Engineer: This site on the bacterial ribonuclease VapC mixes small nonpolar side chains and leucines with several arginines, so a binder has to cover greasy surface while accommodating positive charge.

The target sequence is: MRRVFLDTNVLLCAALQPDPRSDAARALLARGGVISVQVLNEFTAVARRKLRRPWPEVGRALAAIRTLCPAPQPLTLAVHDAALGLAETLGYTIDDALILASALEAGCDTLLSQDLQDGQMIEGRLTIRNPFAAP

The starting minibinder, 93 residues long, is: SEEIRRLREELDGYDEDPEERIQRVARRFREAYERGADREELRAFAARLSAKIGTFLEFFLPPDRAETEESREARETLRAIKNEVDGILRRLQ

Here is the predicted structure of the unmutated complex.
Amino acid sequence: MRRVFLDTNVLLCAALQPDPRSDAARALLARGGVISVQVLNEFTAVARRKLRRPWPEVGRALAAIRTLCPAPQPLTLAVHDAALGLAETLGYTIDDALILASALEAGCDTLLSQDLQDGQMIEGRLTIRNPFAAP
Amino acid sequence: SEEIRRLREELDGYDEDPEERIQRVARRFREAYERGADREELRAFAARLSAKIGTFLEFFLPPDRAETEESREARETLRAIKNEVDGILRRLQ
């Protein structure tokens, strides 16, 4: 059974236009996927701070995301500790490492992300894929 | 029941064809309702299914976007399914 983790940038493309990739991102979200509380927090921060979207719009987007991707992975101490290890060992920022740690904890085989290195394998079991990269 | 649990897992899992998944899950849900499956489980699942279809229609097939024949047919099919599920949900409440 395939489990696919969706990074924050995929959700931003899907929910908060305009982006030429938004139809592709929406299709990925519609297929279902795993997200985490960290992803929801980052989505909110970017939507408010960088995209300047009003709270009602952000709220509606978050509600739709949670309807399509239910039961977001909690942000636990175990996830935090694993993330510190990944950040130190692989050189990721703590925020990126938290996403990776959550995907690993959820048992995902794939993490869809625009910003992380396409094709990288984490711990021999989680592959990072950029869904917008040319073949 | 195990049948409703399997439907929830199918609805919430990864699927490369989410429109076909909705059609398949909705058909199985209707069959479970007709067989008299557990009322509480049916109600909870119907609410979940209806919300997912509604979100899909609003975010992926909005009426104000340029349409192909395929997208118009998909929207009409999903709307009909949502109407049926909502009707069953009302009878379960």

Analyst: Every structure and binding outcome discussed here comes from computation, with nothing measured.

Engineer: The binder's Phe56, in helix 3, rests on the target's Ala30. With F56Y, is binding tightened or loosened?

Analyst: Neither, as predicted, so the start remains the running best. Tyr56 rests on the same alanine, and its hydroxyl appears to add nothing.

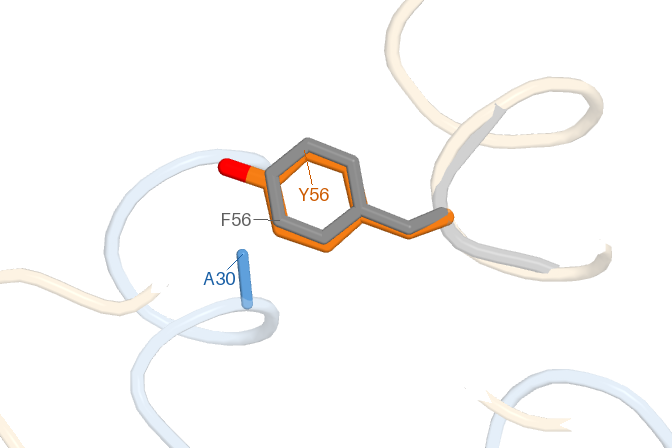
F56Y beside the target's Ala30, with the old side chain gray, the new one orange and the target blue. Each close-up shows one of several predicted models, with close polar atoms joined by dashes; the description keeps to bonds found in a majority of the models.

Engineer: The binder's Arg21, in helix 2, hydrogen-bonds to the target's Ala30 backbone. Would R21T hurt binding?

Analyst: No real effect is predicted, and arginine stays. Thr21 has no steady contact, but the binder's Arg48 gains a hydrogen bond to the target's Thr67 backbone, which may compensate.

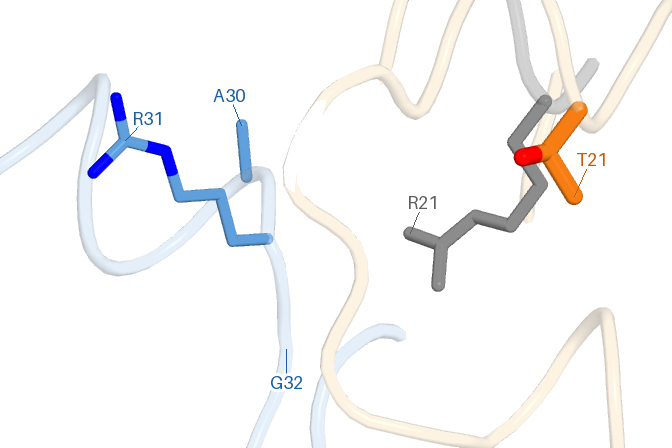
R21T with the target's Ala30, Arg31 and Gly32.

Engineer: Glu16, in a binder loop, forms a salt bridge with the target's Arg2. Tell me whether E16D gains or loses affinity.

Analyst: Predicted affinity is about unchanged, so Glu16 remains. The shorter aspartate gives up the bridge and only grazes the target's Arg31, suggesting that the bridge contributes little.

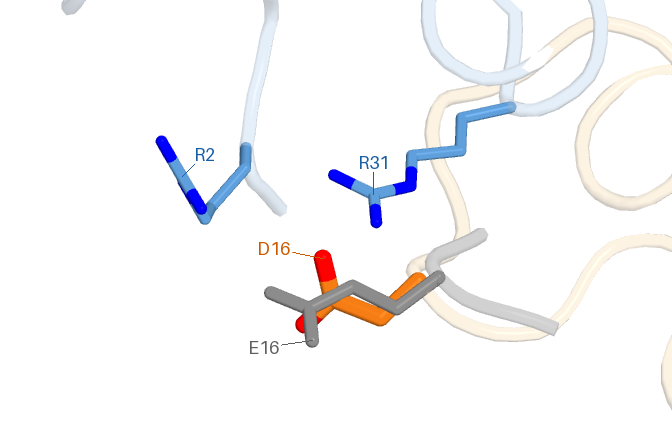
E16D with the target's Arg2 and Arg31.

Engineer: In that loop, Asp15 hydrogen-bonds to the target's Arg31, backbone to backbone. Weaker or stronger: the binder with D15L?

Analyst: Far weaker in the prediction, and it is dropped. No reliable bound arrangement emerges, so contacts cannot explain the loss. A nonpolar side chain may suit this loop poorly.

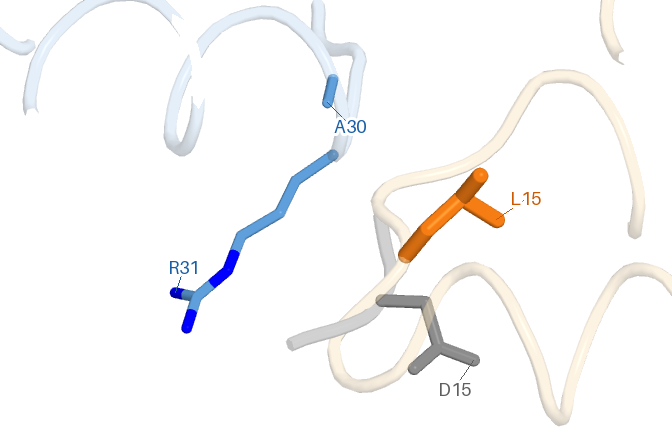
D15L with the target's Ala30 and Arg31.

Engineer: What would you expect D15Q, at the same backbone contact, to do to binding strength?

Analyst: Probably nothing, by the computation, so Asp15 stays. Gln15 preserves the backbone bond, and negative charge seems dispensable here.

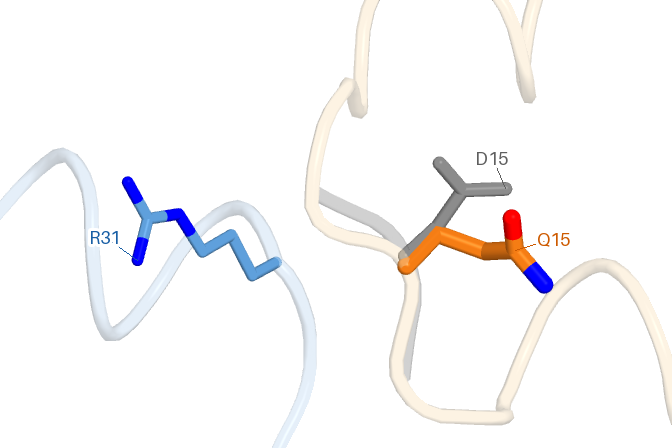
D15Q beside the target's Arg31.

Engineer: Thr55, in the binder's helix 3, sits against the target's Ala64, Thr67 and Leu68. Does T55H tighten or loosen binding?

Analyst: It is predicted to loosen it greatly, and Thr55 is retained. The variant cannot be placed with confidence. The histidine ring is plausibly too bulky for the space that threonine fills.

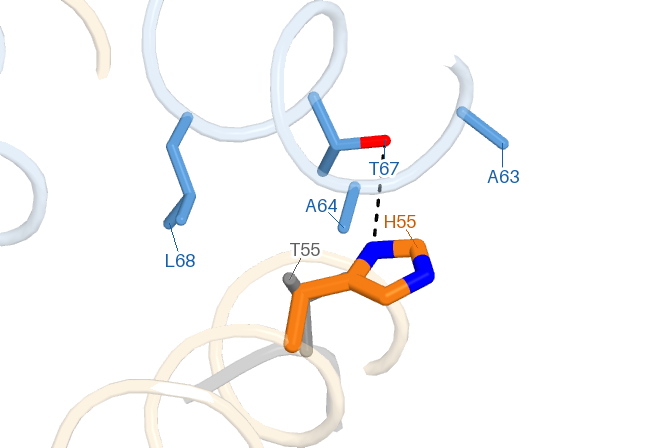
T55H with the target's Ala63, Ala64, Thr67 and Leu68.

Engineer: The binder's Glu67, in a loop, has no steady target contact. Would E67R hurt how the binder sticks?

Analyst: No, it is predicted to help, and E67R enters the running best. Arg67 has no steady contact either, though the binder's Lys52 gains a hydrogen bond to the target's Leu68 backbone. The effect may be indirect, and the contacts leave its cause unclear.

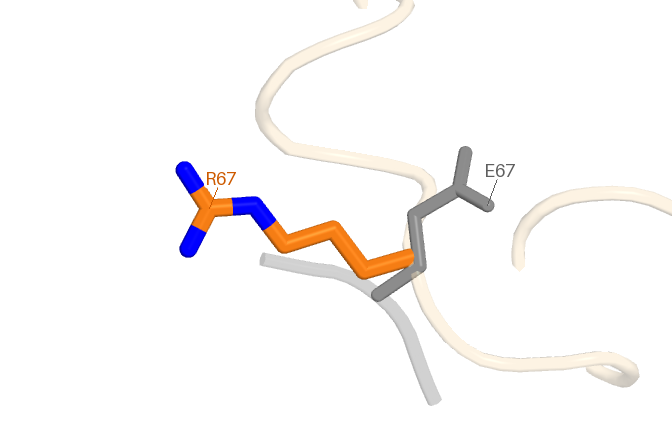
E67R, with no target residue near enough to be drawn.

Engineer: Asp12, in the binder's helix 1, lies against the target's Pro70. Does D12N gain or lose affinity?

Analyst: Neither, as modelled, so Asp12 stays. Asn12 has a similar shape and meets the same proline, a contact that apparently needs no charge.

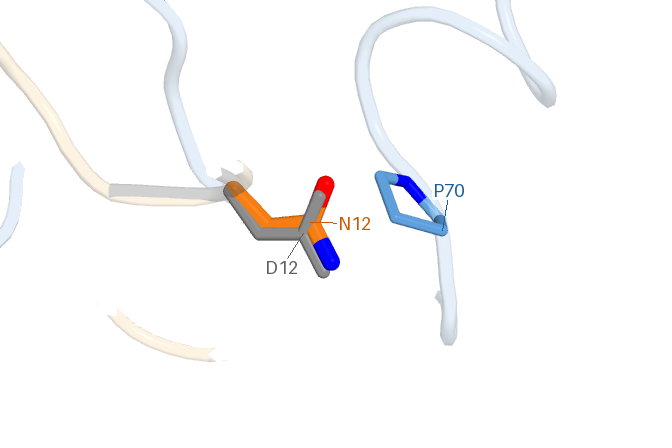
D12N beside the target's Pro70.

Engineer: Lys52, in the binder's helix 3, now both touches the target's Leu68 and bonds to its backbone. Weaker or stronger with K52R?

Analyst: Predicted binding is weaker, so the change is discarded. Arg52 keeps both interactions, but the binder's Phe59 loses contact with the target's Leu29. The broader charged group may disturb how the helix sits.

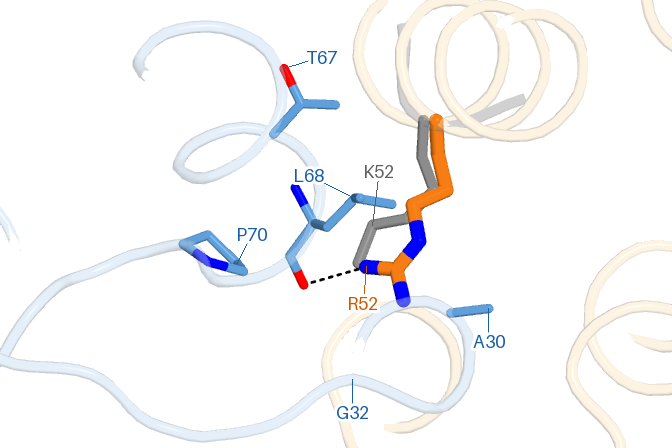
K52R with the target's Ala30, Gly32, Thr67, Leu68 and Pro70.

Engineer: K52E reverses the charge at that Leu68 contact. What should it do to binding, if anything?

Analyst: It is expected to weaken it severely, and is rejected. There is no dependable bound structure to inspect. Glutamate cannot donate lysine's hydrogen bond, and its charge may be unwelcome near backbone oxygens.

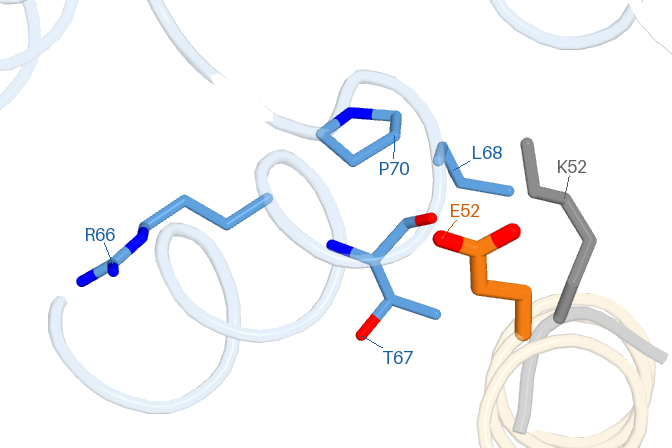
K52E laid onto the earlier design's pose, with the target's Arg66, Thr67, Leu68 and Pro70.

Engineer: D12E lengthens the binder side chain lying on the target's Pro70. Is binding tightened or loosened?

Analyst: Seemingly neither, in the prediction, and Asp12 remains. Glu12 still meets the proline. The binder's Lys52 loses both interactions with the target's Leu68, while the binder's Arg48 bonds to the target's Thr67 backbone, perhaps an even trade.

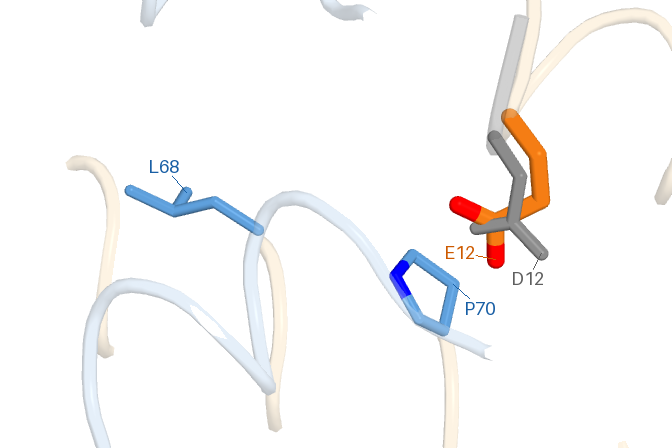
D12E with the target's Leu68 and Pro70.

Engineer: K52Y puts an aromatic ring in place of the binder lysine that touches and bonds to the target's Leu68. Would that hurt?

Analyst: No, predicted binding improves, and K52Y joins E67R in the running best. Tyr52 lies against that leucine without the hydrogen bond, and the binder's Arg48 gains one to the target's Thr67 backbone. A broad, uncharged ring probably covers this nonpolar surface better than a charged chain does.

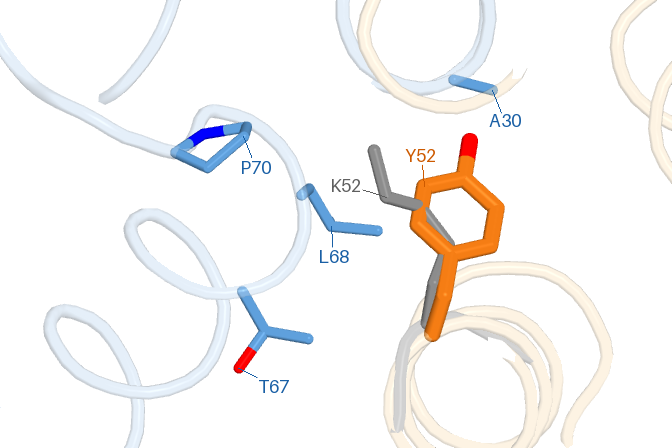
K52Y with the target's Ala30, Thr67, Leu68 and Pro70.

Engineer: Return to the binder's Asp15 and its backbone bond with the target's Arg31. Tell me whether D15N gains or loses affinity.

Analyst: It loses predicted affinity, so Asp15 stays. Asn15 keeps the bond, but the binder's Arg21 loses its own to the target's Ala30. Since glutamine is tolerated in an earlier design, lost charge alone is a poor explanation. A shift in loop shape is possible.

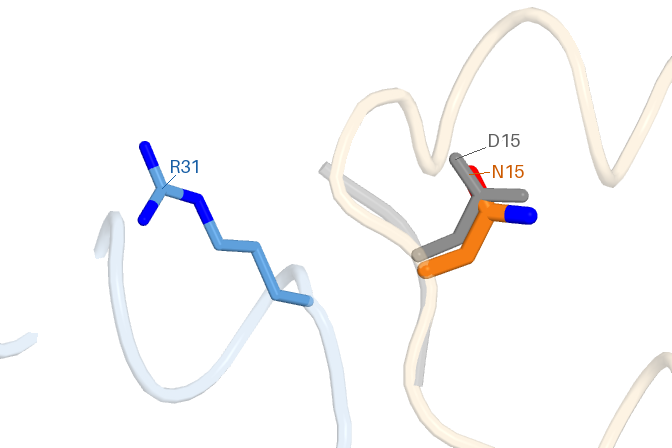
D15N beside the target's Arg31.

Engineer: The binder's Tyr52 leans on the target's Leu68. Weaker or stronger with Y52V?

Analyst: Weaker, as computed, and tyrosine is kept. Val52 only brushes the target's Thr67 and Leu68. The binder also loses Arg21's bond to the target's Ala30 and Phe59's contact with the target's Ala14. Valine looks too short to fill the gap.

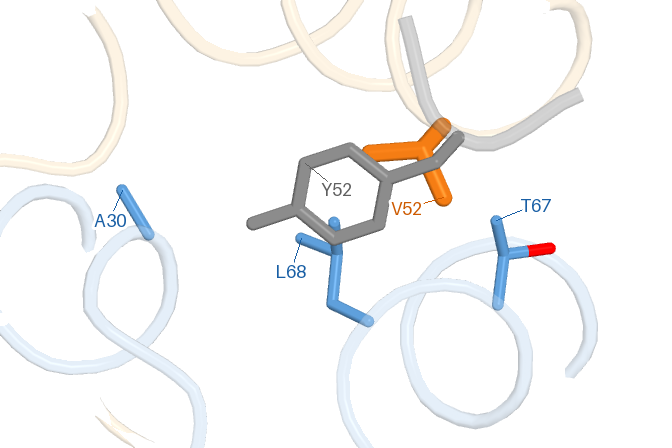
Y52V with the target's Ala30, Thr67 and Leu68.

Engineer: Gly13, in a binder loop, just reaches the target's Arg31 and Gly32. What would you expect from G13L?

Analyst: Weaker predicted binding, so Gly13 remains. Leu13 merely skims the target's Arg3 and Arg31, and the binder's Glu16 loses its salt bridge. E16D loses that bridge harmlessly, so the likelier cause is that the loop needs glycine's small size or backbone freedom.

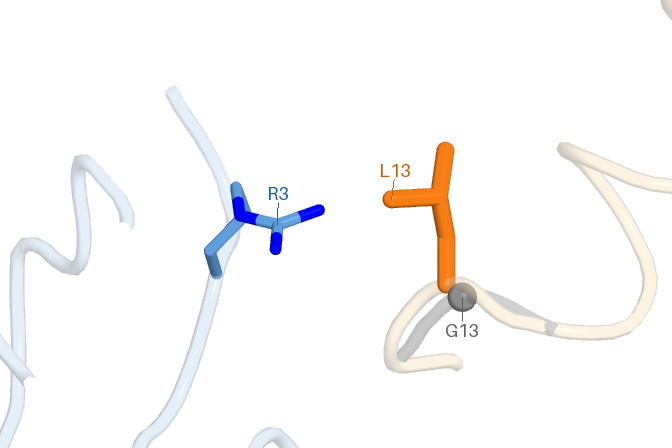
G13L beside the target's Arg3.

Engineer: The binder's loop residue Arg65 lies against the target's Arg26, bringing two positive charges together. With R65Q, is binding tightened or loosened?

Analyst: Neither, by the look of the prediction, and Arg65 stays. Gln65 hardly reaches that arginine, so relief from repulsion may be offset by lost packing.

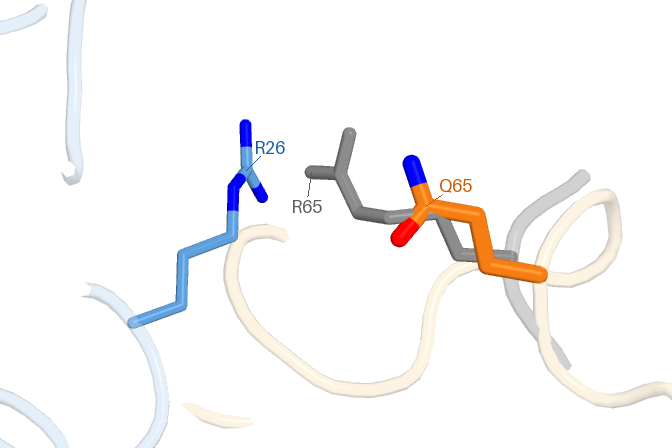
R65Q beside the target's Arg26.

Engineer: Phe60, in the binder's helix 3, nestles among the target's Arg26, Leu29, Ala30 and Leu68. Would F60M hurt binding?

Analyst: No real effect is expected, and the change is not adopted. Met60 keeps those contacts except Leu68, which suggests that an aromatic ring is optional here.

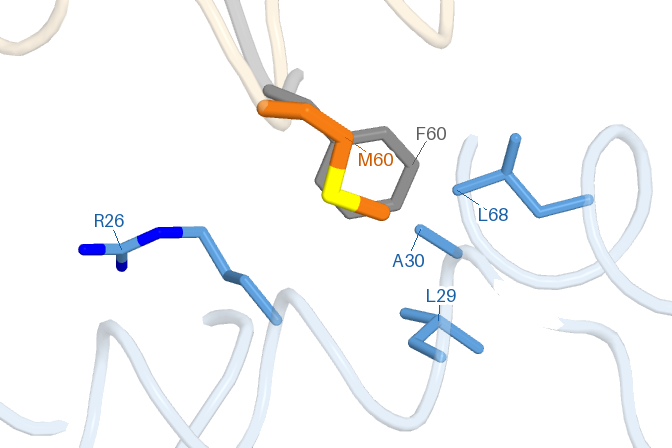
F60M with the target's Arg26, Leu29, Ala30 and Leu68.

Engineer: F60I replaces the same ring, in the same patch, with a branched chain. Does it gain or lose affinity?

Analyst: It gains predicted affinity and enters the running best. Ile60 keeps all of phenylalanine's partners. The binder's Arg65 gains a salt bridge to the target's Asp23, while the binder's Phe59 leaves the target's Ala14. Smaller than phenylalanine and stiffer than methionine, isoleucine may let the helix settle more snugly.

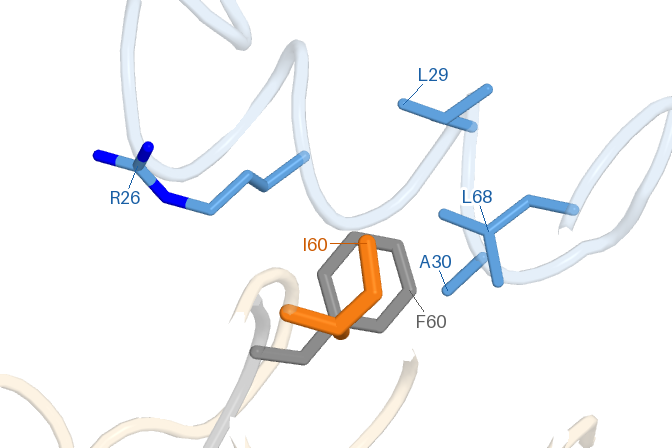
F60I with the target's Arg26, Leu29, Ala30 and Leu68.

Engineer: D15S shrinks the binder residue whose backbone bonds to the target's Arg31. What should that do to binding strength?

Analyst: Probably nothing, as modelled, so Asp15 is kept. Ser15 holds the bond, and the binder's Tyr14 adds a hydrogen bond to the target's Arg2 without evident benefit. The loop seems to accept some polar replacements.

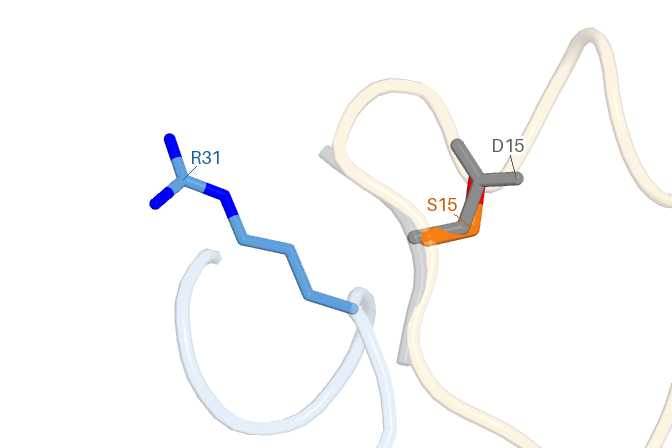
D15S beside the target's Arg31.

Engineer: Which design is best overall?

Analyst: The one carrying K52Y+F60I+E67R. It is predicted to bind far better than the start, and its interface is modelled with confidence.

Its sequence is: SEEIRRLREELDGYDEDPEERIQRVARRFREAYERGADREELRAFAARLSAYIGTFLEFILPPDRARTEESREARETLRAIKNEVDGILRRLQ

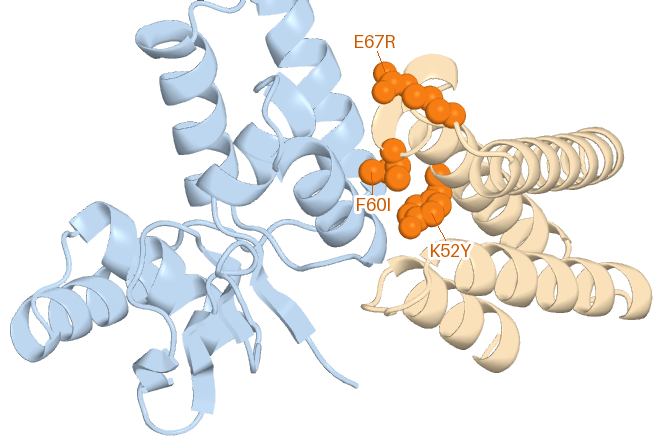
The whole final complex, with the target pale blue, the binder pale orange and the side chains that differ from the start as orange spheres.

Engineer: What does this target want from a binder?

Analyst: The predictions favor a closely fitting, largely nonpolar face on helix 3, covering the target's Leu29, Ala30, Ala64 and Leu68. On the binder, that means a broad, uncharged ring at 52, a small residue such as threonine at 55 and a compact, branched hydrophobe at 60. Position 56 accepts phenylalanine or tyrosine, and Phe59 adds packing, though it is untested.

Around that core, the binder's Tyr14 and Pro18 lie against the target's Arg31, while the binder's Asp15, Arg21 and Arg48 bond to target backbone. The predictions favor keeping glycine at binder position 13, and aspartate, glutamine or serine at 15. They also favor arginine at 67, despite its lack of steady contact. Binder positions 12, 16, 21 and 65 tolerate the changes tried.

The largest predicted penalties come from histidine at 55, glutamate at 52 and leucine at 15. Arginine or valine at 52, asparagine at 15 and leucine at 13 are also disfavored.